The target was the fibronectin type-III domain of human Sushi, nidogen and EGF-like domain-containing protein 1.

Target sequence: PPANLTAARVTATSAHVVWDAPTPGSLLEAYVINVTTSQSTKSRYVPNGKLASYTVRDLLPGRRYQLSVIAVQSTELGPQHSEPAHLYIITSPRD

Starting nanobody (VHH), numbered sequentially along the chain: EVQLVESGGGLVQPGGSLTLSCAASGSTSSIFYMAWYRQAPGKKRELVAGIYIGGKKTYMDSVKGRFTISRDNAKNSVYLQMNSLRAEDTAVYYCAAYALIINRYRGFAVYWGQGTLVTVSS

The predicted pose of the binder on its target:
Amino acid sequence: PPANLTAARVTATSAHVVWDAPTPGSLLEAYVINVTTSQSTKSRYVPNGKLASYTVRDLLPGRRYQLSVIAVQSTELGPQHSEPAHLYIITSPRD
Amino acid sequence: EVQLVESGGGLVQPGGSLTLSCAASGSTSSIFYMAWYRQAPGKKRELVAGIYIGGKKTYMDSVKGRFTISRDNAKNSVYLQMNSLRAEDTAVYYCAAYALIINRYRGFAVYWGQGTLVTVSS
């Protein structure tokens, strides 16, 4: 799982999250970013296994979100996923 | 939910060719990877070829240069062109689709077709 997932910046409409960079030589293919509200989960597939950060956009102000980061590794048997790292954030109240 | 329908299997002579097809239907927008696996009697299922939504293709070593995977995004279909077939390629071939899970407890789901038999025999 991605280690040390934290929110570096949270605005009224976005959240910039960071995690530890994957170790050199890892076979990570991608990350999946889940944005969960009380009503739904939206998933984004990010085909860059070297990422250590992501900016979630188009959030509503003053709302609680669960963000999940899941690493995807390409293996001889197909894609495998990590356990998710979870982070709860609350967007700022805004103008 | 994703449903997969394979076609194209059959009997072919060594050195021959076949094209396998797999059509995906249902909740296909969450699919990020499609692949062909095969399983011969008494052997483990093995990944033959896969294609990621971004176009990256992977192949097992023994089929490189002989098999080509491709995807038709408009039809949500994946194809495996199999050339220069050998007796060792005889197996049931399964289409698989990997999809992002909307449910928060899992990373992704894997869906399987029923399989199509490929027999390479003189």

All structures and outcomes here were computed, and none was measured.

## Trial 1: Y33P

Y33P replaced a tyrosine in the binder's CDR1 that rested on target P79. Predicted binding after this mutation was greatly reduced relative to the start, and the binder could not be placed with confidence. Proline probably removed a useful aromatic surface, and it may also have distorted the backbone.

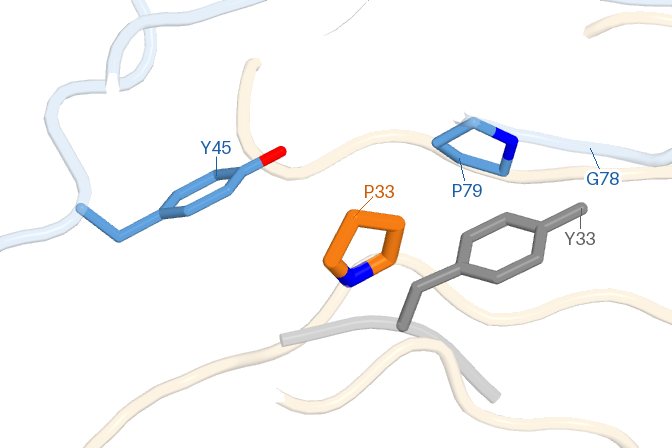
Y33P near target Y45, G78 and P79, with the old side chain in gray, the new one in orange and target residues in blue. Throughout, dashed lines are the polar contacts of just the one model drawn; the text counts only contacts that most of the models share.

## Trial 2: Y33F and F108Y

Y33F removed the hydroxyl from the ring on target P79, while F108Y added one to the CDR3 ring lying along target P79, Q80 and H81. Our model suggested that the pair hindered recognition of the target.

F33 still met P79, and Y108 hydrogen-bonded to the target backbone from P79 to H81. However, Y108 no longer packed against P79, and binder Y52 lost its hydrogen bond to target S74. The new bonds apparently did not repay these losses, though neither mutation could be blamed alone.

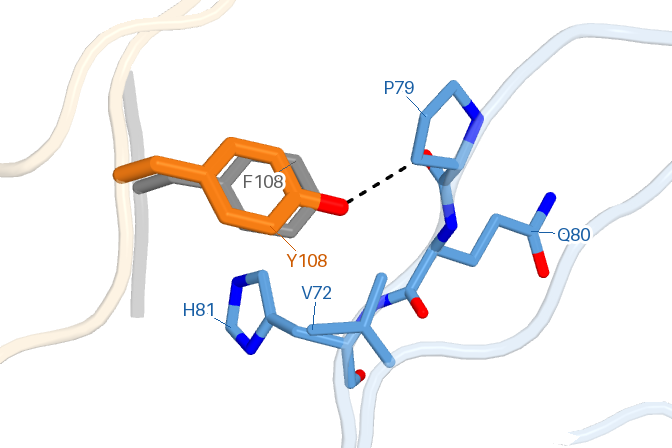
F108Y beside target V72, P79, Q80 and H81.

## Trial 3: I102V

I102V shortened a CDR3 side chain that only grazed target T41. What it produced was essentially unaltered predicted binding, so the start remained the running best.

V102 settled against T41, binder L47 met target E76, and binder I101 and N103 gained backbone hydrogen bonds to target S43 and N34, respectively. These added contacts did not explain the flat result.

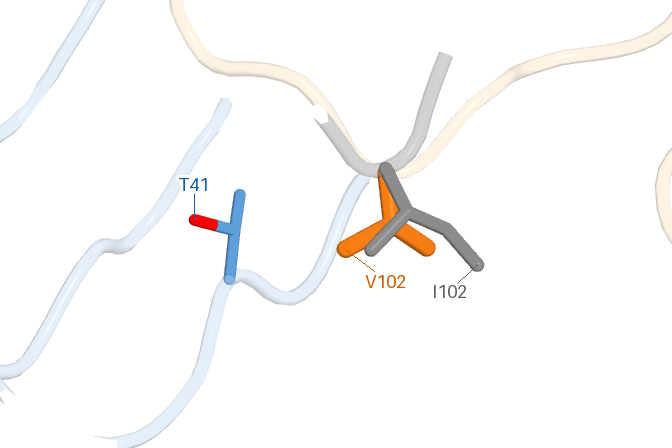
I102V next to target T41.

## Trial 4: G107P

G107P replaced a CDR3 glycine that had only marginal contact with target H81. The computed verdict on binding was an improvement, and this variant became the running best.

The proline ring lay against target V32, I70 and H81. It likely helped by covering a largely hydrophobic patch on the target's strands that glycine could not fill, and perhaps by stiffening the loop.

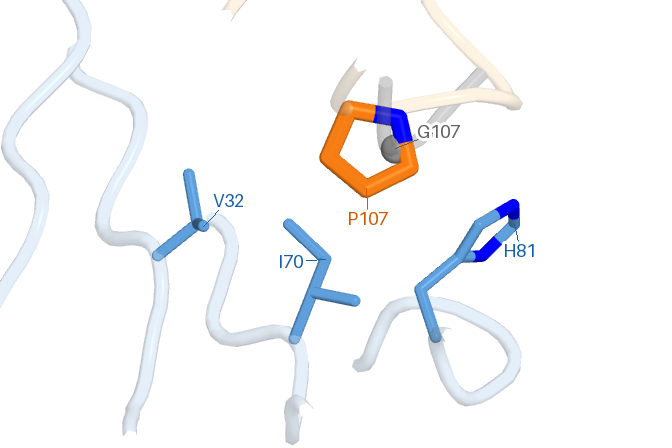
G107P with target V32, I70 and H81.

## Trial 5: Y33I and Y52D

Y33I and Y52D removed two binder rings that touched target P79. Y52, in CDR2, also leaned on target E29 and hydrogen-bonded to S74. Modelled binding after these mutations fell far below that of the running best.

The binder shifted, with I33 against target L28 and Y45, and D52 hydrogen-bonded to Y45. Binder F32 left P79, framework Y37 lost its bond to the target L77 backbone, and binder K56 lost its salt bridge to E29. Losing both rings probably unseated the binder, and a negative charge near E29 may have contributed.

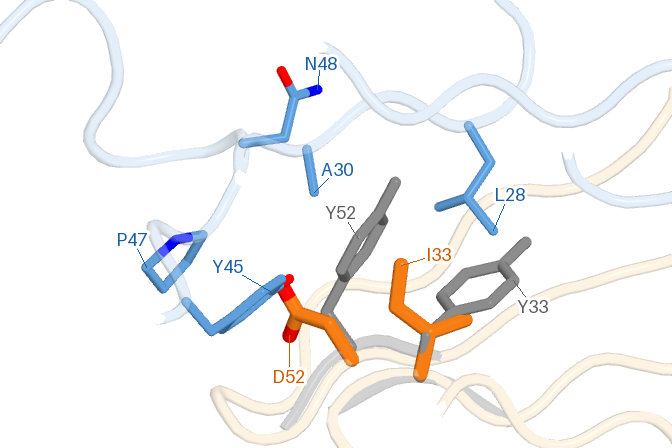
Y52D and Y33I with target L28, A30, Y45, P47 and N48, the old binder overlaid on the new pose.

## Trial 6: K56R and I102G

K56R changed the CDR2 lysine that formed a salt bridge with target E29. I102G removed a side chain that, in the running best, rested on target T41. Our model suggested enhanced recognition, and both mutations were carried forward alongside G107P.

R56 kept the salt bridge and added a hydrogen bond to target S74, while G102 only skimmed T41 and S43. Binder Y52 gained packing against S74, as did binder L100 against target R44. Arginine's broad charged group plausibly helped by serving two partners, but its effect was not separated from the glycine's.

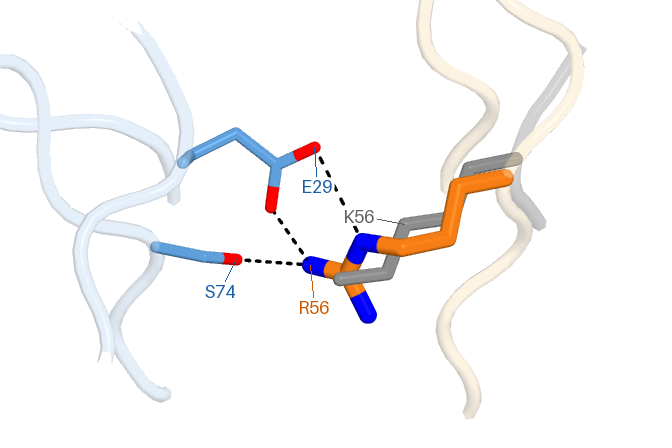
K56R beside target E29 and S74.

## Trial 7: Y52L and G102A

Y52L replaced the ring touching target E29, S74 and P79, and G102A added a methyl where the binder skimmed target T41 and S43. The predicted verdict was that binding worsened.

A102 made contact with T41, but L52 hardly reached target E29 and Y45. Both hydrogen bonds to S74, from binder positions 52 and 56, disappeared. The thinner CDR2 contact seemed the likelier cause.

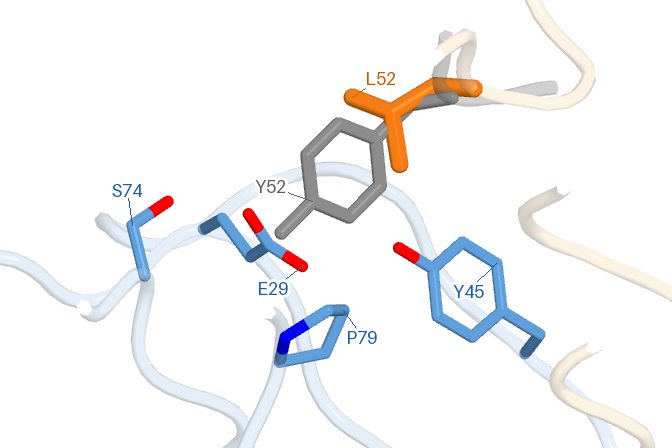
Y52L among target E29, Y45, S74 and P79.

## Trial 8: Y33N

Y33N put a small polar side chain in place of the CDR1 ring on target P79. Expected binding after the mutation was sharply reduced.

N33 scarcely reached P79, and the binder moved. Its F32 came off P79, its Y37 and Y52 lost their hydrogen bonds to the target, and its D61 approached the like-charged target E76. This single mutation suggested that Y33, despite its modest contact, held the surrounding interface in register.

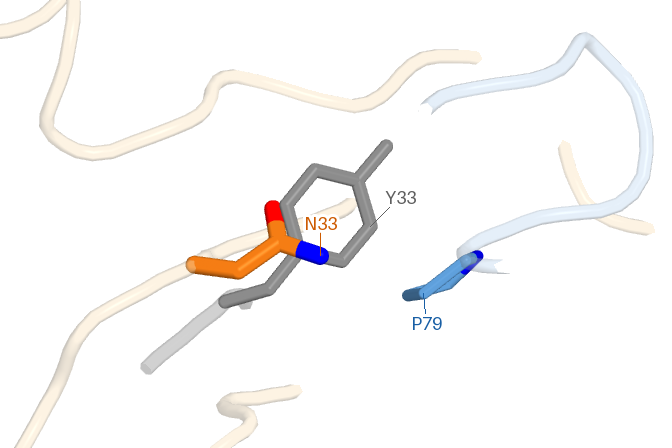
Y33N next to target P79.

## Trial 9: F108G

F108G deleted the CDR3 side chain that lay along target P79, Q80 and H81. Our model suggested that this severely hindered recognition.

G108 had no stable contact with the target, and neighbouring binder P107 came away from target V32. The ring probably supplied important buried surface, and glycine may also have loosened the loop.

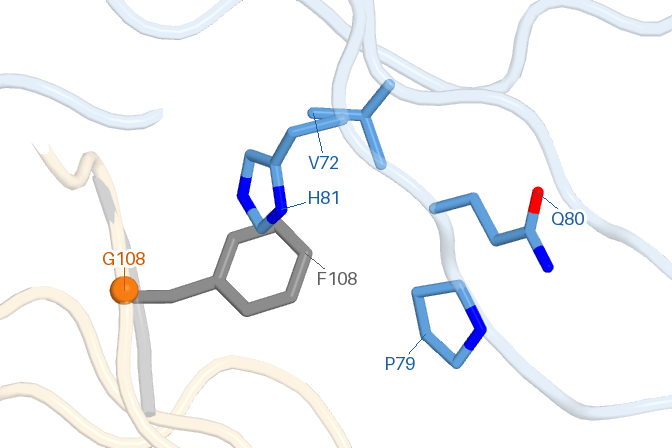
F108G with target V72, P79, Q80 and H81.

## Trial 10: Y33L and T58Q

Y33L exchanged the ring on target P79 for an aliphatic side chain, and T58Q lengthened a CDR2 residue that brushed target S74. What the pair produced in the model was much weaker binding.

L33 still touched P79, and Q58 hydrogen-bonded to S74 and the target T75 backbone. Yet the binder shifted, again losing its F32 contact with P79 and its Y37 bond to target L77. The resemblance to Y33N suggested that leucine could not stand in for the ring, although T58Q was not tested alone.

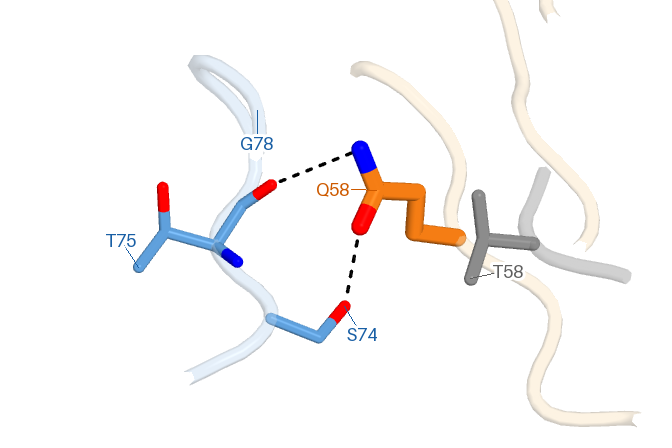
T58Q near target S74, T75 and G78.

## Trial 11: P107H and F108M

P107H changed the proline on target V32, I70 and H81, and F108M changed the adjacent ring on target P79, Q80 and H81. The modelled verdict on binding was a decline.

H107 touched target I70, H81 and P84 but not V32, and M108 kept only H81. Binder L47 also left target E76. A flexible methionine probably covered this stretch less well than a flat ring, and the histidine may have added to the cost.

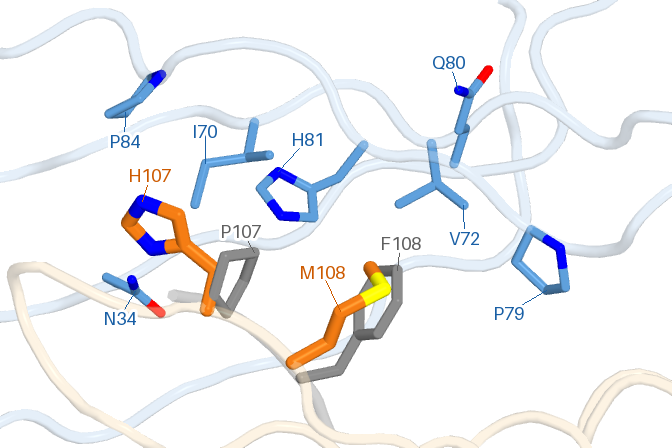
P107H and F108M among target I70, V72, P79, Q80, H81 and P84.

## Trial 12: Y98S

Y98S trimmed a CDR3 tyrosine that also sat against target P79. Predicted binding after the mutation was about unchanged, and the running best kept Y98.

S98 made only faint contact with P79. That packing appeared dispensable here, unlike at binder position 33, so residues touching the same target side chain need not matter equally.

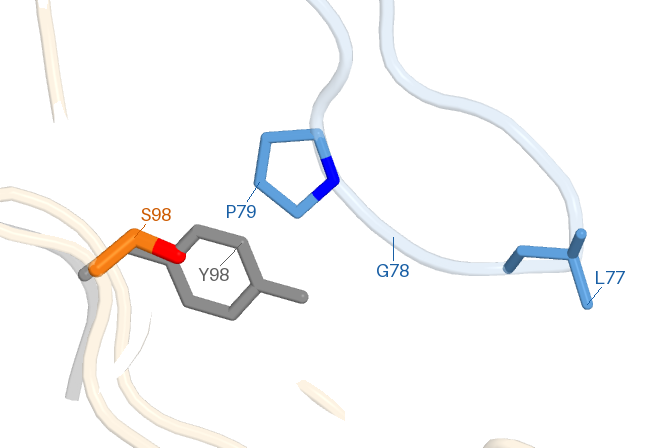
Y98S beside target L77, G78 and P79.

## Trial 13: L100N and N103L

In CDR3, L100N replaced a leucine nestled among target V32, S43, R44 and Y45, while N103L replaced an asparagine in light contact with target N34, T41 and S43. Our model suggested poorer recognition.

N100 kept V32 and hydrogen-bonded to S43 but gave up R44 and Y45. L103 only grazed N34, and binder P107 left V32. A polar amide at position 100 was probably a poor exchange for leucine's broad packing, though the two mutations were not separated.

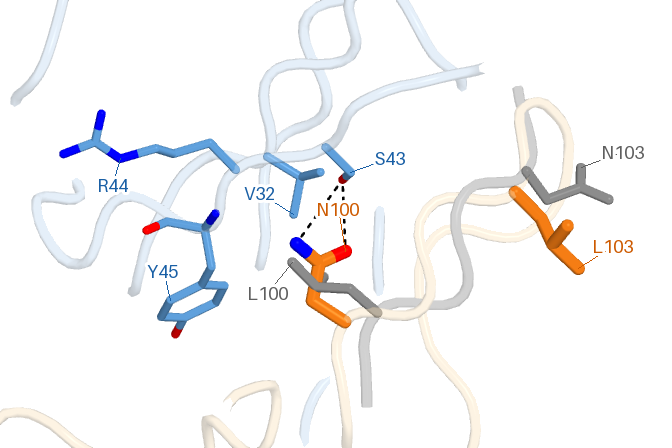
L100N and N103L with target V32, S43, R44 and Y45.

## Trial 14: Y52N and P107A

Y52N removed the ring on target E29, S74 and P79, and P107A shrank the residue on target V32, I70 and H81. What they produced together was weaker computed binding.

A107 kept the proline's partners, whereas N52 had no lasting target contact, and binder L100 lost target R44. New CDR3 backbone hydrogen bonds to target S43 and S68 did not compensate. The contacts pointed to position 52, but a loss of proline's rigidity could also have mattered.

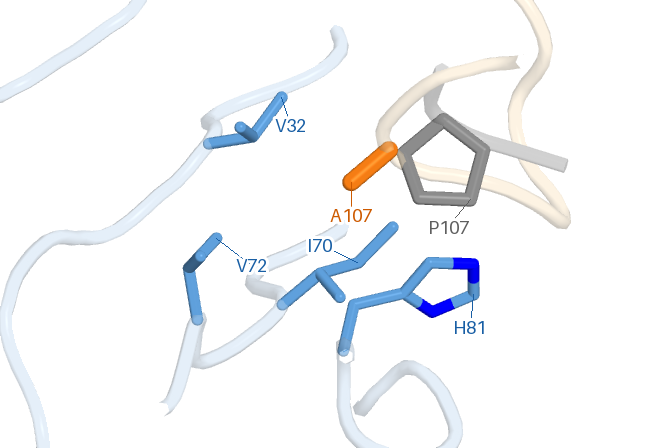
P107A near target V32, I70, V72 and H81.

## Trial 15: Y52W

Y52W enlarged the CDR2 ring that touched target E29, S74 and P79 and hydrogen-bonded to S74. The predicted verdict was that binding held roughly steady, so Y52 stayed.

W52 retained the packing and reached target V72, but lacked the hydrogen bond. Extra surface may have offset that loss, or the ring may simply have mattered more than the hydroxyl.

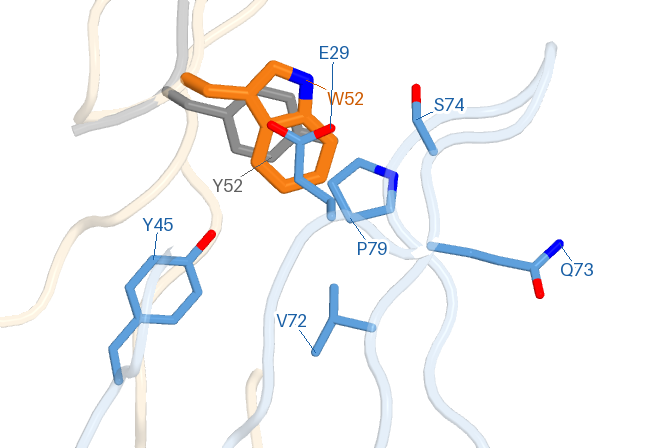
Y52W among target E29, Y45, V72, S74 and P79.

## Trial 16: Y33R and F108L

Y33R put a charge in place of the ring on target P79, and F108L replaced the ring along target P79, Q80 and H81. Computed binding after these mutations was greatly reduced.

No reliable placement emerged, so there were no new contacts to interpret. Each position had already proved sensitive alone, and removing both rings probably left too little support around P79.

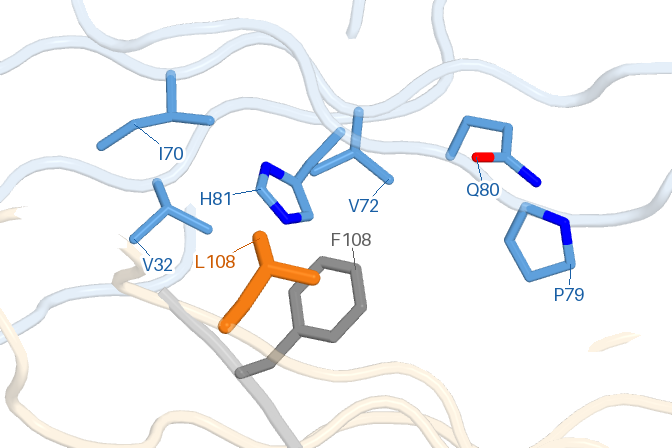
F108L with target V32, I70, V72, P79, Q80 and H81.

## Trial 17: R104K and F108R

R104K changed a CDR3 arginine that loosely bordered target N34, T36, T41, Q66, P84 and H86. F108R replaced the ring on target P79, Q80 and H81. Our model suggested that the pair impaired recognition.

K104 remained peripheral. R108 hydrogen-bonded to H81 and the P79 backbone but packed only against H81. As in trial 2, polar bonds at binder position 108 seemed not to make up for lost packing on P79, although both trials included a second mutation.

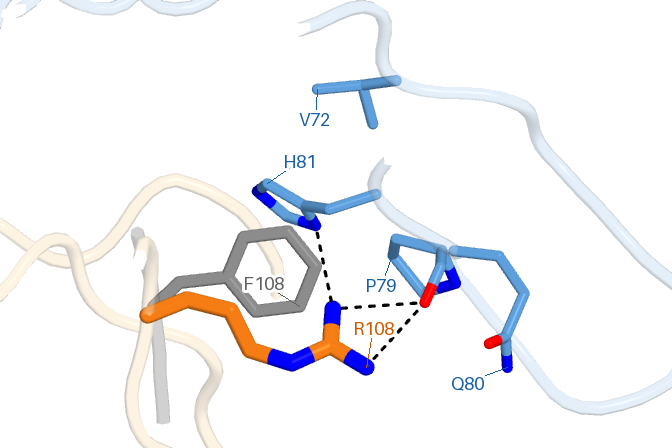
F108R beside target V72, P79, Q80 and H81.

## Trial 18: R104T and F108W

R104T shortened the same loosely engaged arginine, and F108W enlarged the ring on target P79, Q80 and H81. What they produced was tighter predicted binding, and the variant became the running best.

T104 hydrogen-bonded to target N34 and fitted against P84 and H86. W108 kept the old ring's partners and added target V72. Binder Y105 gained packing on P84 and a hydrogen bond to H86, while binder P107 left target V32. The larger ring and a closer fit around position 104 could both have helped, and neither was isolated.

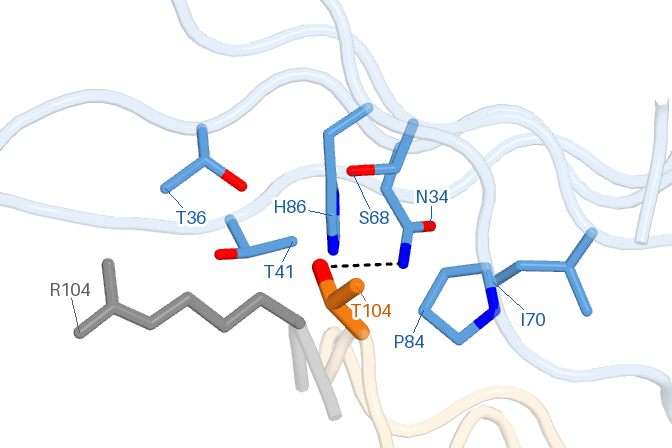
R104T among target N34, T36, T41, P84 and H86.

## The overall best

The trial 18 variant, carrying K56R, I102G, R104T, G107P and F108W, was the overall best. It was predicted to bind far better than the start, with a confidently modelled interface.

Final sequence: EVQLVESGGGLVQPGGSLTLSCAASGSTSSIFYMAWYRQAPGKKRELVAGIYIGGRKTYMDSVKGRFTISRDNAKNSVYLQMNSLRAEDTAVYYCAAYALIGNTYRPWAVYWGQGTLVTVSS

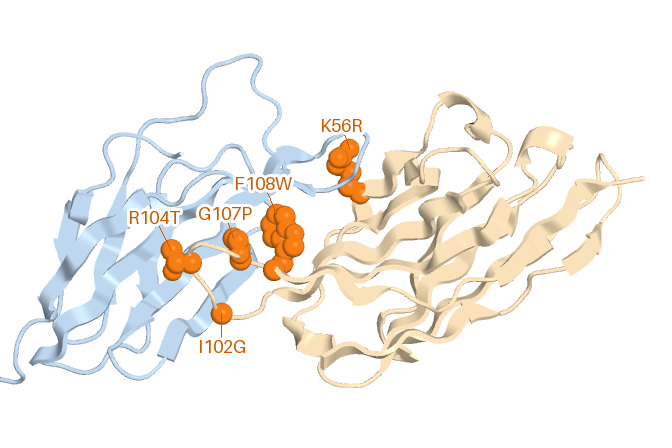
The whole final complex, with the target in pale blue, the binder in pale orange and side chains that differ from the start as orange spheres.

## What the predictions favored

The predictions favored aromatic rings around target P79: tyrosine at binder position 33, tyrosine or tryptophan at 52, and phenylalanine or tryptophan at 108. Against the target's strands they favored proline at binder position 107 and probably leucine at 100. Arginine at 56, bridging target E29 and S74, and threonine at 104, bonding to target N34, each belonged to a favorable pair of mutations. Binder positions 98 and 102 tolerated smaller side chains.

The predictions disfavored every variant that replaced binder Y33 or put a nonaromatic residue at 52 or 108. They also argued against trading packing at 100 or 108 for extra hydrogen bonds.